# Editing a nanobody against YchJ

The target was the UPF0225 protein YchJ from Nitrosophilus labii: MAPDALTLMKSRYCAYATGKVHYIIKTTHPDNSDYTEDTKRWKEDIALFCKNTDFLKLTVLQFIDGKEEAYVTFSAILSSGELKEKSRFLKKDGKWLYVDGEFN

The starting nanobody, numbered sequentially rather than by an antibody scheme, was: QVQLVESGGGLVQAGGSLRLSCAASGAPFSLMDMTWFRQAPGKEREFVAAVRSGDGSTTYLPSVKGRFTISRDNAKNTVYLQMSSLKPEDTAVYYCGGAVRLGLFQFRYKYYWGQGTQVTVSS

Predicted structure:
């Protein structure tokens, strides 16, 4: 269980880099647009993404902490290129969960 | 803001060639799936060719396979459609489309379209 959203974001990045599909699903907030109770297709999408992507570098640019809502802005270098995203996290039942992101 | 801008259309005789370009800005192009569509007057929009992000795999409309080649240059944020052995039935407005996930770690998609470029193949 991550103590804050920044730690959660880093652990999820590592989970994608190492193909830990169950961890990704477990740490996703119900408000996420991918969230579904029947997780078969969702697991397949995550696994395919992990297989086809090399995660080369992560740089945290900003962390906006809060009691129930937090944001992490990061840049990432992937095998396919560089991107920047602002990710949003919410606390649910004492646990930080990933909600959604927006490319910058 | 994401923008897709097509160029390279024009008038060409049957049997000729054209190369269409679509320049993307404001998006993580390396993560975009890119598609060419076309629409002839009075007809529905028709898929022509696609190239995926990731593995770069390509798909073609059967009637253009072997005549058209889609390719991408991630360094230039550009997708191309090389059209050869053009026929009058290839006459249409050609549209560039892009699809990218809402965020790096989301699998739902956001879609973008260009304004189109006219291709006219005379007999």
């Amino acid at each position: 269980m991550a103590p804050d959203a920044l730690t959660l974001m880093k652990s999820r990045y590592c989970a994608y880099a190492t193909g830990k599909v169950h961890y990704i699903i477990k740490t996703t907030h119900p408000d996420n647009s991918d969230y579904t109770e029947d997780t078969k297709r969702w697991k397949e999408d995550i696994a395919l993404f992990c297989k086809n992507t090399d995660f080369l570098k992560l740089t945290v640019l900003q962390f906006i902490d809060g009691k129930e809502e937090a944001y992490v802005t990061f840049s990432a270098i992937l095998s396919s290129g560089e991107l920047k995203e602002k990710s949003r996290f919410l606390k649910k039942d004492g646990k930080w969960l990933y909600v959604d992101g927006e490319f910058n | 803001q994401v923008q897709l801008v097509e160029s390279g259309g024009g008038l060409v005789q049957a049997g000729g060639s054209l190369r269409l370009s679509c320049a993307a800005s404001g998006a993580p192009f390396s993560l975009m799936d890119m598609t060419w569509f076309r629409q002839a007057p009075g007809k529905e929009r028709e898929f022509v060719a696609a190239v995926r992000s990731g593995d770069g795999s390509t798909t073609y409309l059967p009637s253009v396979k072997g005549r058209f080649t889609i390719s991408r240059d991630n360094a230039k944020n550009t997708v191309y459609l090389q059209m050869s052995s053009l026929k009058p039935e290839d006459t249409a407005v050609y549209y560039c489309g892009g699809a990218v996930r809402l965020g790096l770690f989301q699998f739902r998609y956001k879609y973008y379209w260009g304004q189109g470029t006219q291709v006219t193949v005379s007999s």

All structures and binding changes here came from computer predictions of each variant's interface, and none was measured.

Step 1. The first edits were V100W, L102T and Q106N, all in the binder's CDR3. V100 had rested on target F103, L102 had only grazed the surface, and Q106 had hydrogen-bonded to target S33 and G101. With these edits, predicted binding was poorer, and the starting design remained the parent. The variant had no reliable pose. A bulky tryptophan or a shortened amide could have disturbed the loop, but neither was tested alone.

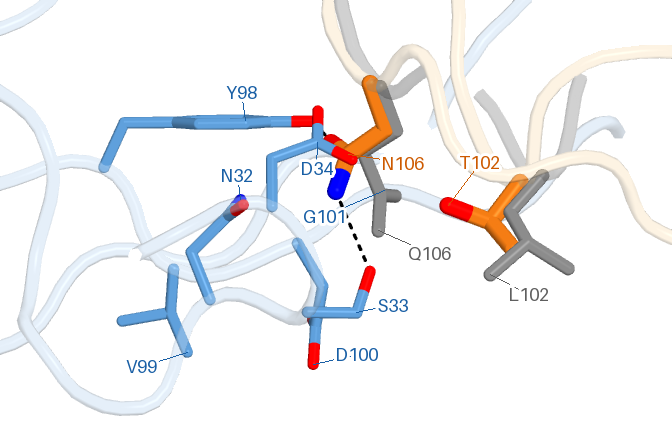
Q106N and L102T near target S33, D34 and G101, with old side chains in gray, new ones in orange and target residues in blue. Dashes in these pictures mark polar contacts in a single prediction; a bond that most other predictions lack is treated as absent in the text.

Step 2. P28E in CDR1 and R101N in CDR3 replaced residues that lay against target F103 and F49, respectively. The predicted result was a loss relative to the parent, again with an uncertain placement. Both edits put polar groups beside aromatic rings, and asparagine lacks the long hydrocarbon stem that arginine can lay across one.

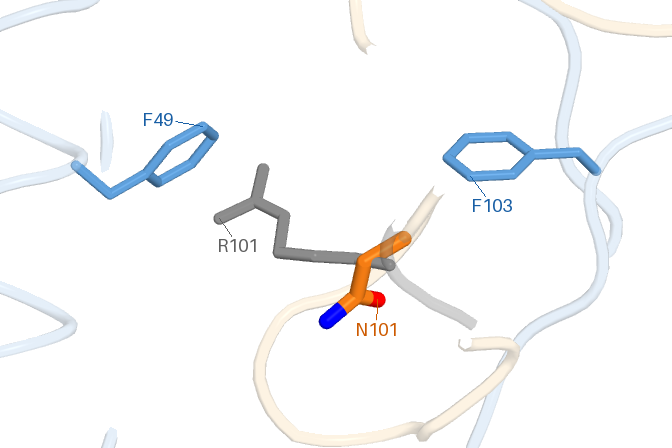
R101N, with the variant laid onto the parent's pose, beside target F49 and F103.

Step 3. Next came L102V, G103S and R108L in CDR3. Binder L102 and G103 had made only glancing contact, while R108 had hydrogen-bonded to target S33 and D34. The variant was predicted to be better able to bind and became the parent. All three new side chains touched target F103, and the serine also hydrogen-bonded to target E85. The pose shifted: binder P28, L31 and V100 left target F103, while binder L104 reached target Y13 and F55, and binder F105 reached target M9. The gain may have come from this reseating of the loop as a whole.

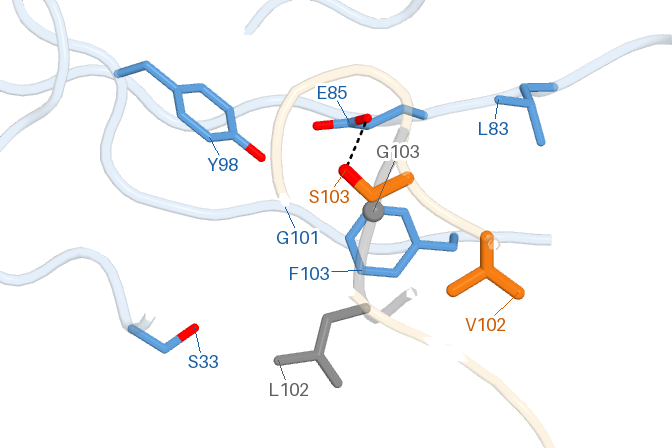
G103S and L102V near target E85, G101 and F103.

Step 4. R101N was paired with F105S. Binder R101 had leaned on target F49, and binder F105 had sat among target M9, R12, Y13, Y16, F74 and Y98. Honestly, the prediction looked like a large step backward, and no dependable pose emerged. Serine would leave that largely aromatic pocket mostly empty, though R101N may have contributed too.

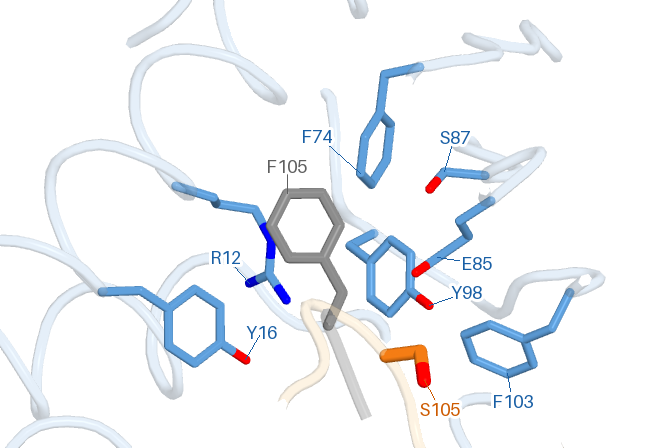
F105S among target R12, Y16, F74 and Y98.

Step 5. G54D changed a CDR2 glycine that brushed target N52, and F105M changed the ring in the aromatic pocket. Together they seemed not to matter for predicted binding, so the parent stayed. Binder D54 touched target L48 and made a backbone hydrogen bond to target N52. M105 kept most of the ring's neighbors, losing target Y13 and adding E85. A large, flexible, nonpolar side chain could apparently stand in for phenylalanine.

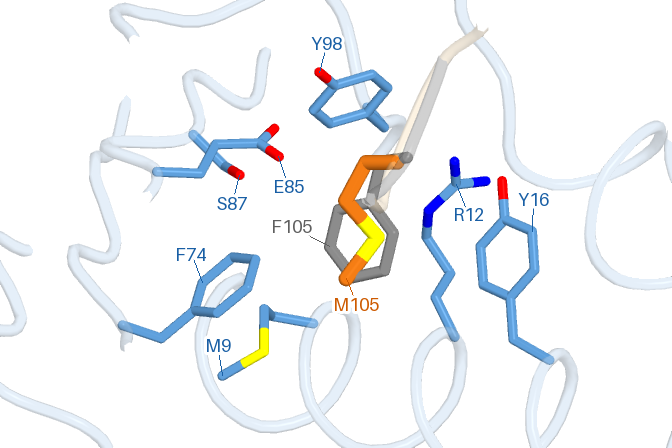
F105M among target M9, R12, Y16, F74, E85 and Y98.

Step 6. The edits were L31K in CDR1, where leucine had touched target S80, and F107L in CDR3, where phenylalanine had lain against target D34, D45 and I46. With both made, modelled binding was better, and this became the parent. K31 met target G81 and hydrogen-bonded to the backbone of target E82. L107 gave up target I46 but kept the other contacts, including a backbone hydrogen bond to D34. Lysine plausibly suited its polar surroundings, and the smaller leucine may have let CDR3 settle, since binder F105 gained a backbone bond to target E85.

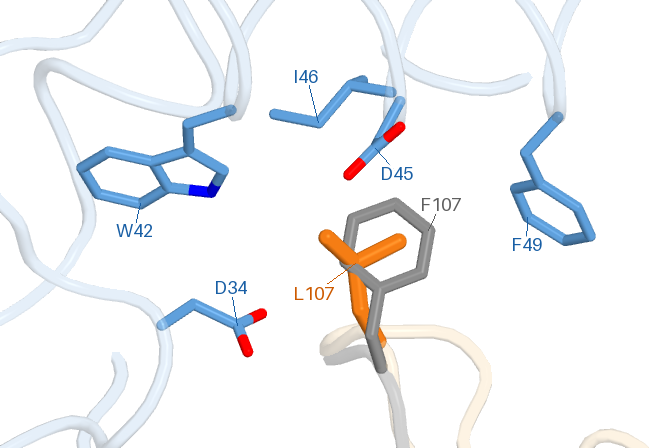
F107L beside target D34, D45, I46 and F49.

Step 7. R101L and F105H changed the binder's contact with target F49 and its ring in the pocket by target Y16. The computed result was a heavy loss against the parent, with no trustworthy pose. Histidine is smaller and more polar than phenylalanine and may have suited the pocket poorly. Leucine may also have lacked arginine's reach or charge.

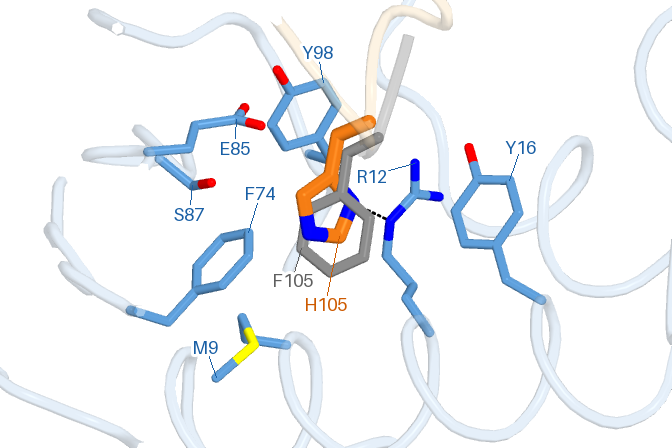
F105H among target M9, R12, Y16, F74 and Y98.

Step 8. R52H and D55N were both in CDR2. Binder R52 had rested on target N52, which binder D55 had scarcely reached. The pair was expected to leave the nanobody better able to bind, and it was carried forward. H52 hydrogen-bonded to the backbone of target N52, N55 bonded to the backbones of target K51 and N52, and binder S57 gained a bond to target N52. The new neutral side chains can donate hydrogen bonds, which probably suited the exposed backbone at the end of this target helix.

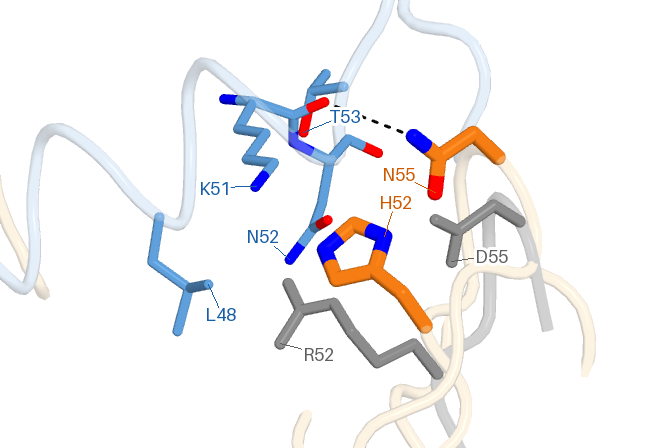
D55N and R52H near target K51, N52 and T53.

Step 9. L104D was combined with F105M. Binder L104 had nestled among target Y13, F49, F55, F74 and L78, with F105 in the neighboring pocket. Frankly, the mutant looked far worse in the prediction, and it could not be placed with confidence. Since F105M had been tolerated in step 5, the likelier cause was the aspartate, whose charge would be costly to bury among nonpolar side chains.

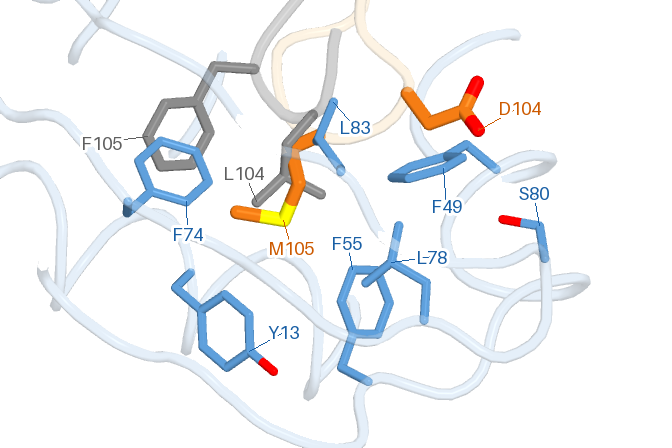
F105M and L104D with target Y13, F49, F55, F74 and L78.

Step 10. H52S replaced the binder histidine bonded to target N52, and V100I changed a CDR3 residue that no longer had a lasting target contact. These edits seemed to help predicted binding and gave a new parent. S52 still touched target N52 but lost the hydrogen bond, and I100 stayed off the target. Binder G54 gained a backbone bond to target S79, perhaps because serine gave CDR2 more room. The contacts explained the gain only in part.

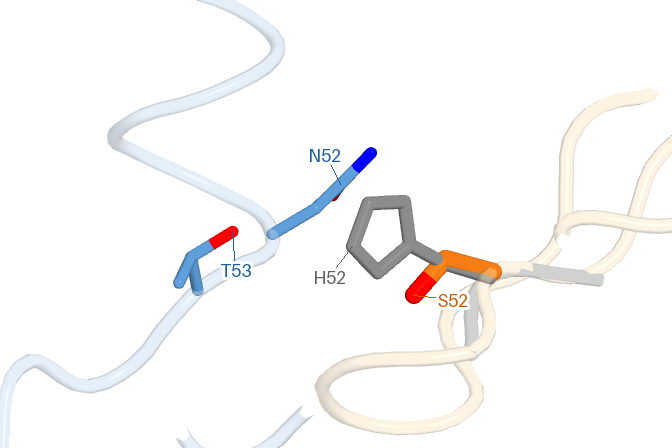
H52S beside target N52 and T53.

Step 11. G54R and S57T altered two CDR2 residues that had hydrogen-bonded to target S79 and N52, respectively. With these edits, computed binding was much poorer. R54 lay against target N52, T57 made no steady contact, and binder S52 and N55 lost their hold on the helix end. Aspartate had been tolerated at position 54 in an earlier parent, so glycine was not always required. Arginine's length or charge, or threonine's extra methyl, may have displaced the loop.

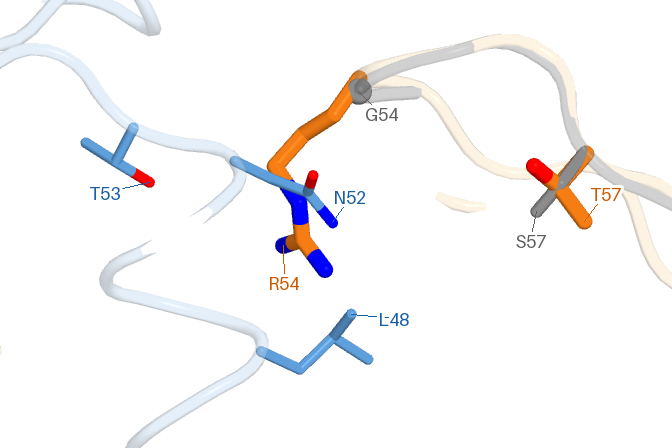
G54R and S57T, with the parent laid onto the new pose, near target L48, N52 and T53.

Step 12. N55S shortened the binder residue bonded to target K51 and N52, and L107R replaced the leucine against target D34 and D45. The predicted result was a loss relative to the parent, even though R107 formed a salt bridge with target D45. S55 bonded to target N52 but no longer to K51, binder G54 let go of target S79, and binder L104 traded target F49 and L78 for Y16 and L83. An exposed salt bridge probably could not repay those changes.

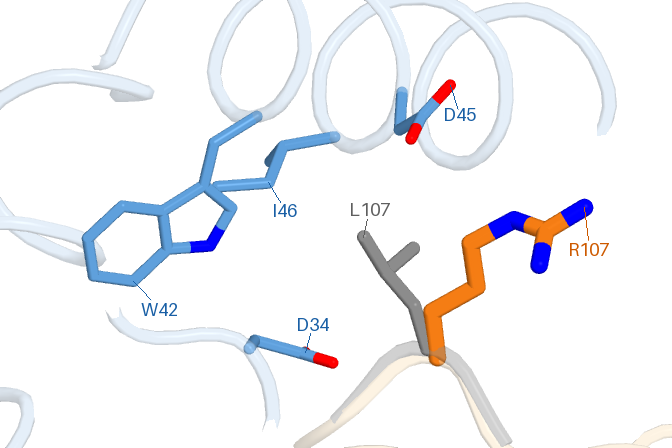
L107R beside target D34, W42, D45 and I46.

Step 13. R101W was tried with F105M, again changing the binder residues at target F49 and in the aromatic pocket. The variant was predicted to be far less able to bind, and its pose was unresolved. Methionine's earlier showing pointed suspicion at the tryptophan. Polar, aliphatic and aromatic replacements for R101 had now all appeared in losing variants, although never as lone edits.

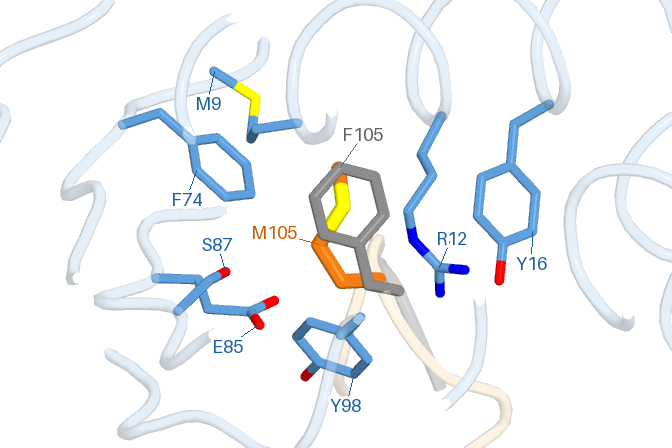
F105M in the pocket lined by target M9, R12, Y16, F74 and Y98.

Step 14. S52F enlarged the binder serine touching target N52, and F105Y added a hydroxyl to the pocket ring. Honestly, this looked like a major setback for predicted binding. The pose shifted, and F52 found no stable contact. Y105 kept a backbone bond to target Y16 but moved over to target W42 and I46. The pocket may have had no room for the hydroxyl, or the bulk in CDR2 may have forced the move.

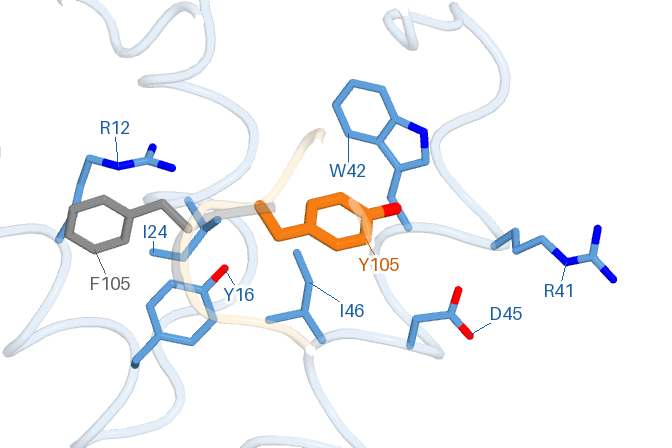
F105Y near target Y16, W42 and I46.

Step 15. S52Q lengthened the same binder serine, and L104I reshaped the leucine among target Y13, F49, F55, F74 and L78. The pair seemed to hurt predicted binding. Q52 still touched target N52, but binder G54 lost its bond to target S79. I104 kept target F74 and the backbone bond to E85, but exchanged its other neighbors for target A76 and L83. Isoleucine branches closer to the backbone, which may have kept it from filling the site as leucine did.

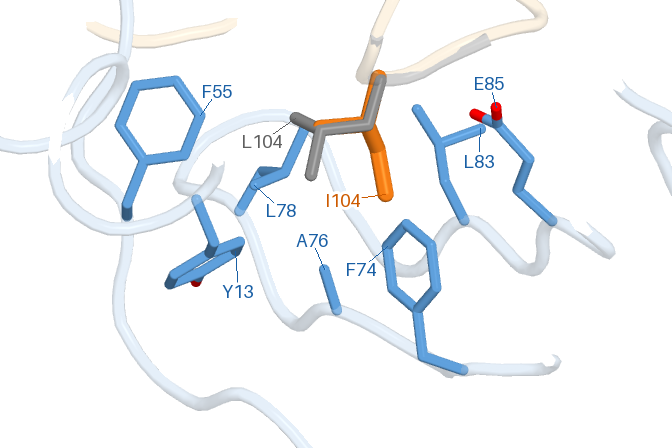
L104I among target Y13, F55, F74, A76, L78 and L83.

Step 16. S30A changed a CDR1 serine that skimmed target S80, and L107F restored the original ring where leucine had met target D34 and D45. With both made, binding was expected to be poorer, and the parent stayed. A30 remained marginal, while F107 added contacts with target I46 and F49. Binder G54 again lost target S79, so the larger ring may have nudged the pose. The result agreed with step 6, though neither step isolated position 107.

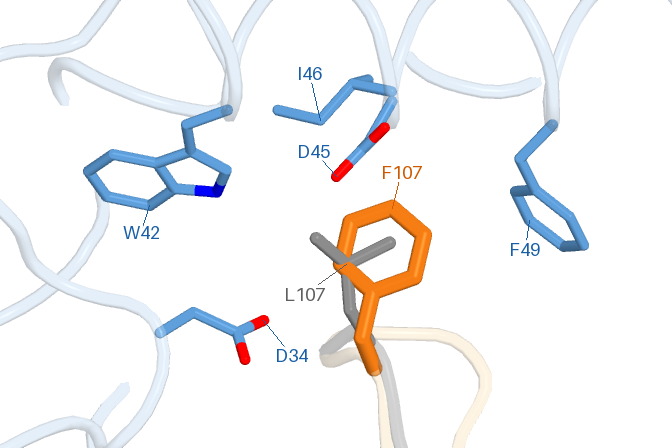
L107F beside target D34, D45, I46 and F49.

The best design came from step 10. It carried L31K, R52S, D55N, V100I, L102V, G103S, F107L and R108L, had a confidently modelled interface, and was predicted to bind far better than the start.

Its sequence was: QVQLVESGGGLVQAGGSLRLSCAASGAPFSKMDMTWFRQAPGKEREFVAAVSSGNGSTTYLPSVKGRFTISRDNAKNTVYLQMSSLKPEDTAVYYCGGAIRVSLFQLLYKYYWGQGTQVTVSS

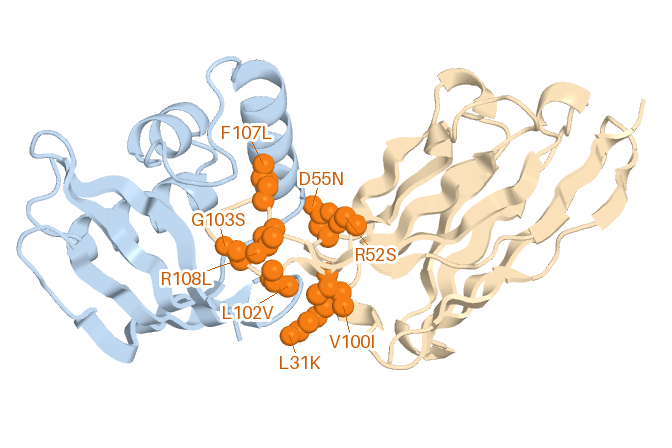
The whole final complex, with the target in pale blue, the binder in pale orange and side chains that differ from the start as orange spheres.

Because edits always came in groups, the preferences at single positions remain inferences. The predictions favored a nonpolar core in CDR3: leucine at binder position 104 against target Y13, F49, F55, F74 and L78, and phenylalanine at 105 in the pocket around target Y16 and Y98, with methionine a possible substitute. Around that core they favored arginine at 101 on target F49, serine at 103 bonded to target E85, and leucines at 107 and 108 against target D45 and F103, respectively. Binder Q106, bonded to target N32 and Y98, was also retained.

At the rim, the predictions favored hydrogen bonding. Lysine at binder position 31 reached the backbone of target E82, while a compact CDR2 with S52, G54, N55 and S57 met target K51, N52 and S79. The changes they argued against were charge or early branching at binder position 104, polar groups at 105, any tested replacement of R101, bulky side chains at 52, and residues larger than leucine at 107, even ones that added a contact.